The target was a TfoX N-terminal domain-containing protein from Streptomyces, possibly a single domain of it: MGRPSPHRRAPHRARLEWILAGLPLSGGVLSVGGMAYDELLAERVREHLEAADLDAVEKEMFGALCLLHRGNTLAAVEGDELLVRVGPEDMEEALARPGVRPMEFRGRTAKGWAYVSGEVLDDEELGEWLRAAWDVTAELPPK

The starting binder was a 112-residue nanobody, numbered here sequentially along its chain: EVQLVESGGGLVQAGGSLRLSCVASGITVEDEFLAWYRQPPGNERDWVATIYGELIDYADSVKGRFTVSRDNAKNTLYLQMNSLEPEDTATYYCWDFESDIWGQGTLVTVSS

Here is the predicted structure of the unmutated complex.
Amino acid sequence: MGRPSPHRRAPHRARLEWILAGLPLSGGVLSVGGMAYDELLAERVREHLEAADLDAVEKEMFGALCLLHRGNTLAAVEGDELLVRVGPEDMEEALARPGVRPMEFRGRTAKGWAYVSGEVLDDEELGEWLRAAWDVTAELPPK
Amino acid sequence: EVQLVESGGGLVQAGGSLRLSCVASGITVEDEFLAWYRQPPGNERDWVATIYGELIDYADSVKGRFTVSRDNAKNTLYLQMNSLEPEDTATYYCWDFESDIWGQGTLVTVSS
Repeated sequence: MGRPSPHRRAPHRARLEWILAGLPLSGGVLSVGGMAYDELLAERVREHLEAADLDAVEKEMFGALCLLHRGNTLAAVEGDELLVRVGPEDMEEALARPGVRPMEFRGRTAKGWAYVSGEVLDDEELGEWLRAAWDVTAELPPK
Repeated sequence: EVQLVESGGGLVQAGGSLRLSCVASGITVEDEFLAWYRQPPGNERDWVATIYGELIDYADSVKGRFTVSRDNAKNTLYLQMNSLEPEDTATYYCWDFESDIWGQGTLVTVSS
């Protein structure tokens, strides 16, 4: 284990984007409210996945609650947003919806990923996003 | 399980070149957020470069000198290091974001 993972250090918005951009983990940014992700949103995600029988396991990574299907990340709860995997041909349509923004990596879009604001996630929208993300993820080879 | 194995390190004179390899198993390098980090002796680990699909980015200190590439048939990530400087001396690690797995590292020593 070359690097201890400091799971506890990162209750910040868009932290996954920062880690992928090489920002120092110890140069940490600020927590708001002391939590890495909205626990109410996380519970809603769990309930929707369970109710739809969408097989996923949880893993906390870098202050986000990640949901994995067969080792591939389908979604993550990070701050008050839901990061979701989006099909390669669905990005333009996804980004046109209210409250949706691309995942950015040093000023460039990480194709296949979008953040959805918790403010636009009623139960119907949340369920639709999770089903779509699960379907895309299920096409990937298992890890 | 995910495994990453680095190789290709060694001793090289300043101005020289080396190519590091990171052979992966348990993941498909084409589909992953992968990164190179390095740890100079007695120092903390520094980010070097990240690759995801067509998206590649580098730390400012290595831009123009280092190049990341993949060979998907061999499931291998590469770091081509040119114009090496003594400050590039470090143990180099590859890292898979989703699994949070690191390789064991390969030592690069650049002599002046």

The site combined a helical patch (L16, I19, L20, A21), strand residues including T73 and W113, and loops bearing F62, F105 to A110, and K143. The binder's F33 and F97 lay against the helix, with CDR2 alongside the F105 loop. Its acidic E32, D57 and E98 paired with basic target residues. All structures and binding changes described here were computed, not measured.

## Mutant 1: positions 54 and 56

With E to P at position 54 and I to V at position 56, the parent sequence was predicted to remain by far the better binder. In CDR2, E54 had made no lasting contact and I56 only grazed the target's R108, yet the mutant could not be placed reliably. Proline may have distorted the loop, but the contacts offered no explanation.

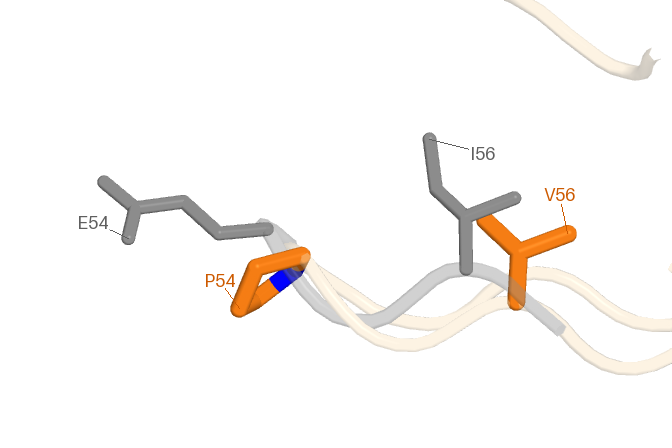
E to P at position 54 and I to V at position 56, with old side chains gray and new ones orange; target residues, blue in close-ups, are too distant to appear. Throughout, dashed lines are the polar contacts of just the one model drawn; a bond that most other predictions lack is treated as absent in the text.

## Mutant 2: position 55

In silico, affinity declined sharply with L to W at position 55. L55 had rested against the target's F105, R108 and A110, whereas the mutant found no dependable binding mode. The rigid indole was perhaps too large for this loop surface.

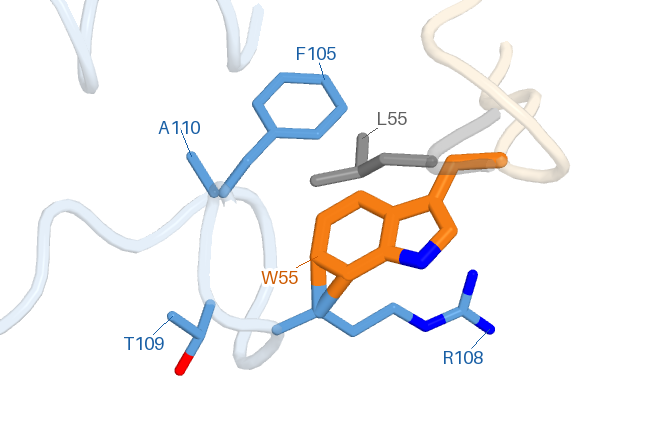
L to W at position 55, with target F105, R108 and A110.

## Mutant 3: position 100

The edit D to R at position 100, in CDR3, gave a much looser predicted binder. D100 had only brushed the target's F62, and the mutant's placement was uncertain. So marginal a contact did not account for the loss.

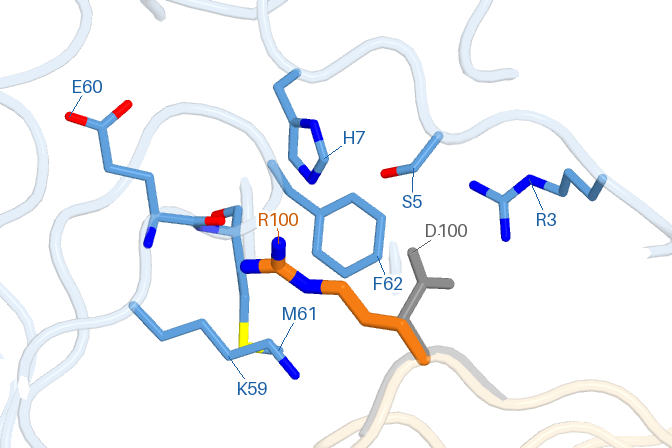
D to R at position 100, laid onto the parent's pose, with target K59, M61 and F62.

## Mutant 4: positions 52 and 55

Per the model, Y to D at position 52 with L to F at position 55 greatly lowered affinity. Y52 had lain against the target's A110 and W113 and hydrogen-bonded to W113, while L55 met the F105 loop. No credible complex emerged. Aspartate offers little to a nonpolar surface, though either edit could have been responsible.

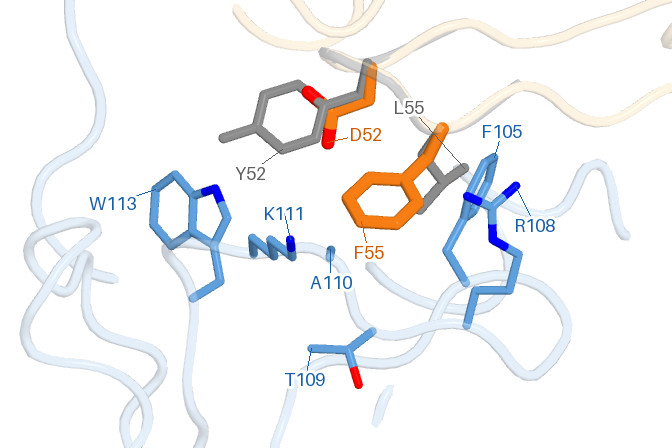
Y to D at position 52 and L to F at position 55, laid onto the parent's pose, with target F105, A110 and W113.

## Mutant 5: positions 26 and 98

Against G to N at position 26 with E to R at position 98, the parent sequence was expected to bind far better. G26 had merely skimmed the target's K143, but E98 had formed salt bridges with R85 and K143 and hydrogen bonds with T73. The mutant's interface was unresolved; arginine may have been repelled by those basic neighbours.

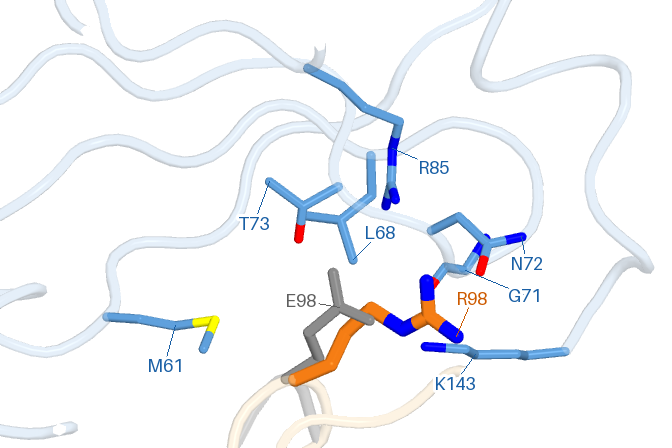
E to R at position 98, laid onto the parent's pose, with target T73, R85 and K143.

## Mutant 6: position 100

Computed affinity fell steeply with D to S at position 100, leaving no trustworthy pose. Since both serine and arginine fared poorly, the aspartate may have mattered through its charge or the shape of CDR3, effects that its slight contact with the target's F62 did not reveal.

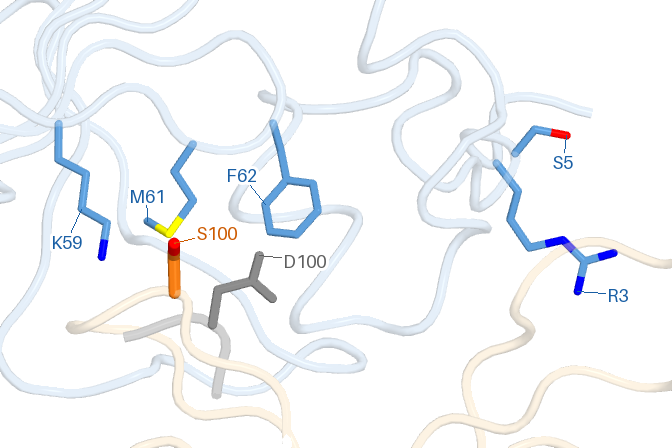
D to S at position 100, with target K59, M61 and F62.

## Mutant 7: positions 33 and 98

The pairing of F to L at position 33 and E to G at position 98 was predicted to bind much more loosely. F33, in CDR1, had spanned the target's L20 and W113. Leucine offered less surface, and glycine gave up E98's polar bonds with nothing in exchange. Either could explain why the mutant lacked a settled position.

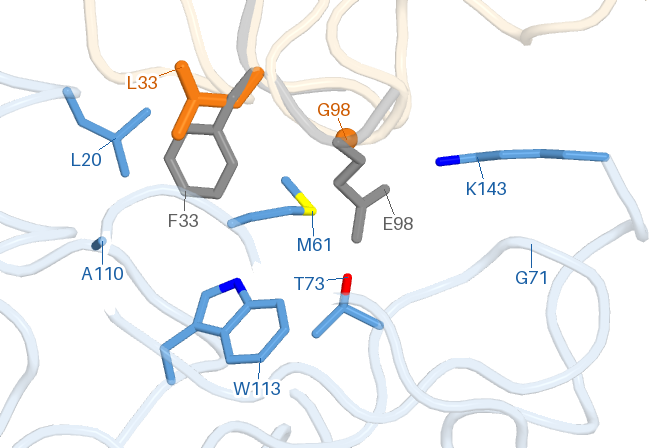
F to L at position 33 and E to G at position 98, laid onto the parent's pose, with target L20, T73 and W113.

## Mutant 8: positions 52 and 55

According to the model, Y to F at position 52 with L to P at position 55 cut affinity severely. No reliable arrangement was found. Phenylalanine kept the ring that had met the target's W113 but lacked the hydrogen-bonding hydroxyl, while proline constrained the backbone and shortened the reach toward F105. Their effects could not be separated.

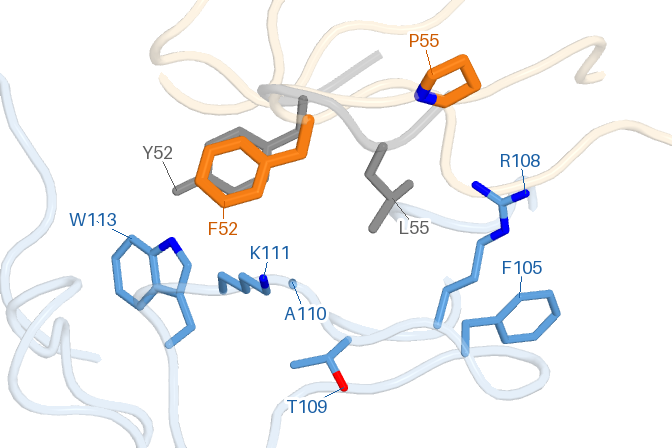
Y to F at position 52 and L to P at position 55, with target F105, A110 and W113.

## Mutant 9: positions 52 and 56

Given Y to K at position 52 and I to L at position 56, the parent sequence stayed far ahead in predicted binding. The mutant's orientation was indeterminate. As I56 had scarcely reached the target's R108, the likelier cause was a flexible cation replacing the ring against A110 and W113.

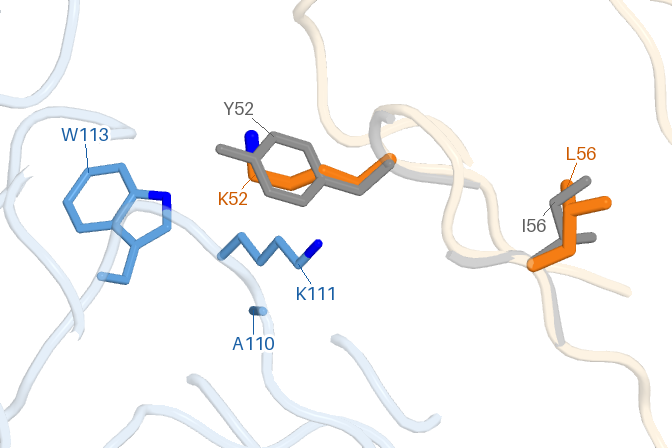
Y to K at position 52 and I to L at position 56, laid onto the parent's pose, with target A110, K111 and W113.

## Mutant 10: position 98

In silico, E to T at position 98 weakened binding greatly, and no convincing interface formed. Threonine could not reproduce the salt bridges to the target's R85 and K143, and was presumably too small to compensate through packing.

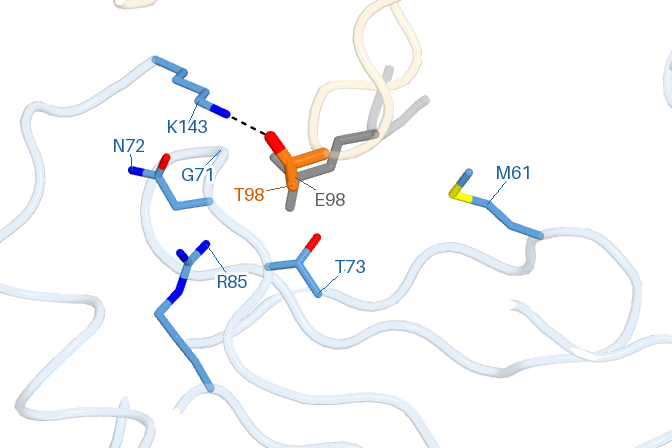
E to T at position 98, with target T73, R85 and K143.

## Mutant 11: positions 57 and 98

Combining D to A at position 57 with E to H at position 98 produced a far looser modelled binder, with no secure pose. The edits removed the acids that had paired with the target's R106 and with R85 and K143, respectively. Apparently the replacements supplied too little in return.

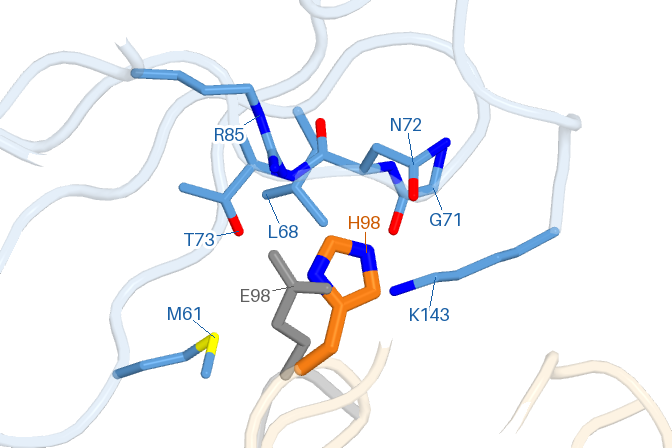
E to H at position 98, laid onto the parent's pose, with target T73, R85 and K143.

## Mutant 12: positions 32 and 55

Per the model, E to D at position 32 with L to F at position 55 reduced affinity drastically. The mutant could not be located on the target with confidence. The shorter acid may have fallen short of E32's partner, the target's K143, or the ring may have fitted poorly beside F105.

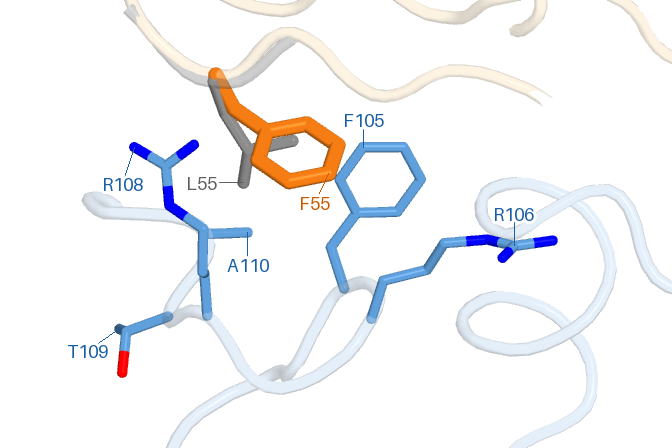
L to F at position 55, laid onto the parent's pose, with target F105, R108 and A110.

## Mutant 13: position 52

After Y to L at position 52, the parent sequence was still predicted to be much the stronger binder. Leucine lacked both the flat ring and the hydroxyl with which Y52 had engaged the target's W113, and the mutant had no well-defined pose. This lone edit suggested that hydrophobicity alone was insufficient here.

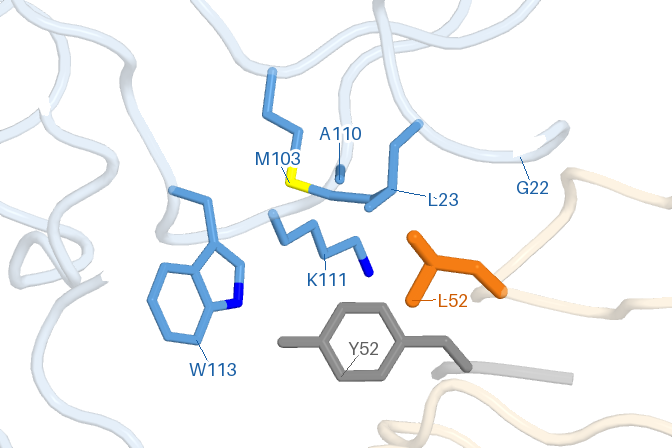
Y to L at position 52, with target A110, K111 and W113.

## Mutant 14: positions 54 and 57

Computed affinity improved with E to D at position 54 and D to V at position 57. D54 lightly touched the target's R108, where E54 had had no steady partner. V57 traded the salt bridge to R106 for packing against F105 and R106, and elsewhere E98 lost its bridge to R85.

Exposed salt bridges often contribute little because water competes for the charges, so nonpolar contact plausibly outweighed them, although neither edit was tested alone. Both were carried into the new parent sequence.

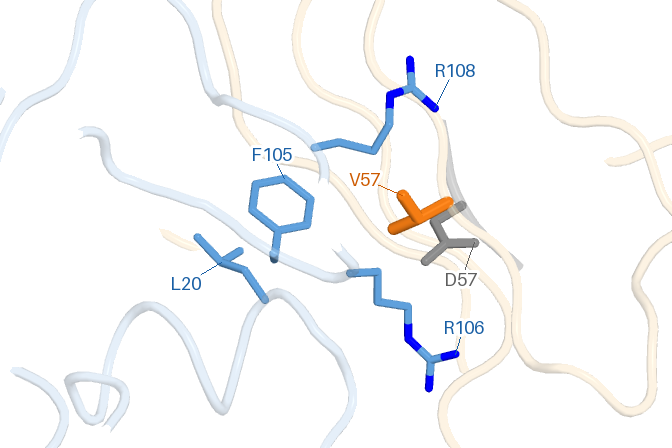
D to V at position 57, with target F105, R106 and R108.

## Mutant 15: position 55

The edit L to M at position 55 gave a binder predicted to be about as tight as the parent sequence. Methionine kept the contacts with the target's F105 and R108 and exchanged T109 for A110. A flexible chain of similar size seemed to serve equally well, and L55 was retained.

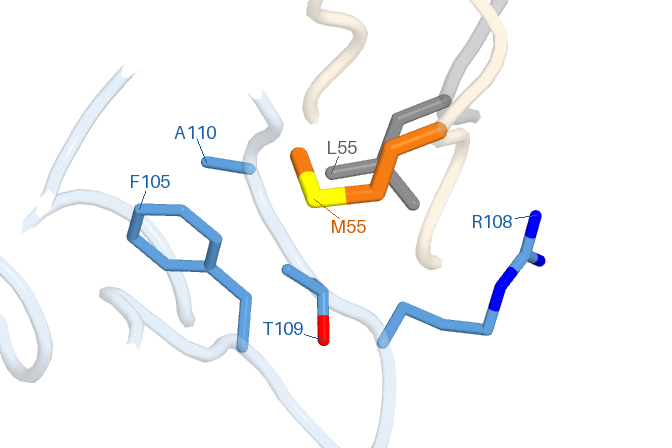
L to M at position 55, with target F105, R108, T109 and A110.

## Mutant 16: position 98

Per the model, E to W at position 98 boosted affinity. E98 had hydrogen-bonded to the target's K59 and T73 and formed a salt bridge with K143. W98 instead nestled among L16, M61, T73, L83 and W113. The binder's Y52 also gained a hydrogen bond to the backbone of target K111, and F97 gained contact with I19.

The indole apparently filled a largely hydrophobic pocket, repaying the lost polar bonds as arginine, glycine, threonine and histidine had not, though those were tried on the earlier parent. This mutant became the parent sequence.

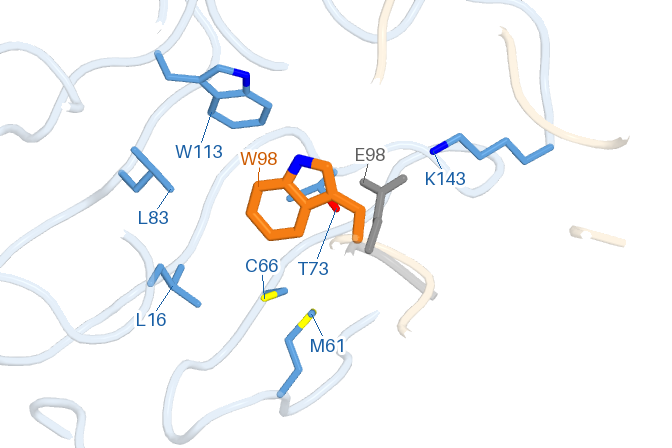
E to W at position 98, with target L16, M61, T73, L83 and W113.

## Mutant 17: positions 55 and 57

With L to F at position 55 and V to A at position 57, the parent sequence was expected to remain the better binder. F55 added the target's R106 to its contacts with F105 and R108, but A57 kept only R106 and lost F105. Elsewhere, the binder's T50 lost its hydrogen bond to the L20 backbone, and Y52 its packing against W113. Redistributing bulk may have shifted CDR2, and neither edit was kept.

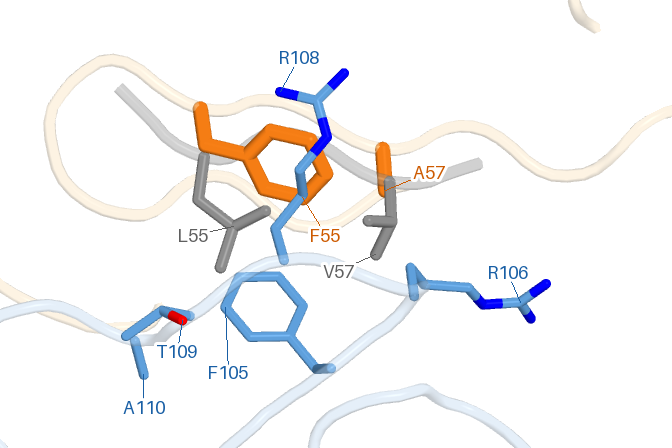
L to F at position 55 and V to A at position 57, with target F105, R106 and R108.

## The resulting design

The best design carried E to D at position 54, D to V at position 57 and E to W at position 98. Its interface was modelled with confidence, and it was predicted to bind far better than the starting nanobody: EVQLVESGGGLVQAGGSLRLSCVASGITVEDEFLAWYRQPPGNERDWVATIYGDLIVYADSVKGRFTVSRDNAKNTLYLQMNSLEPEDTATYYCWDFWSDIWGQGTLVTVSS

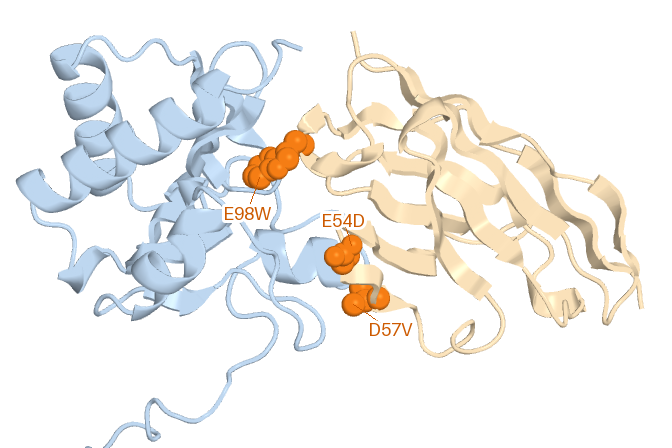
The final complex, with the target pale blue, the binder pale orange and the changed side chains as orange spheres.

## What the target favored

The predictions favored a broad aromatic interface. The binder's W98 occupied the pocket around the target's M61 and L83, while W95 and F97 covered I19 and F62. F33 joined L20 to the F105 loop and W113, and framework W47 met A21, G22 and R106. Against the target's F105, the preference was for moderate aliphatic side chains: leucine or methionine at position 55 and valine at 57, the latter accompanied by D54.

The polar features to preserve were tyrosine at position 52, bonded to the target's W113 and K111 backbone, T50's bond to the L20 backbone, and E32's bridge to K143. Aspartate was also preferred at position 100, for unclear reasons.

The predictions argued against replacing Y52, aromatic bulk at 55, and small or basic residues at 98. Proline in CDR2 and alanine at 57 also fared poorly, though only in paired edits. Salt bridges appeared expendable where a well-fitting nonpolar side chain took their place.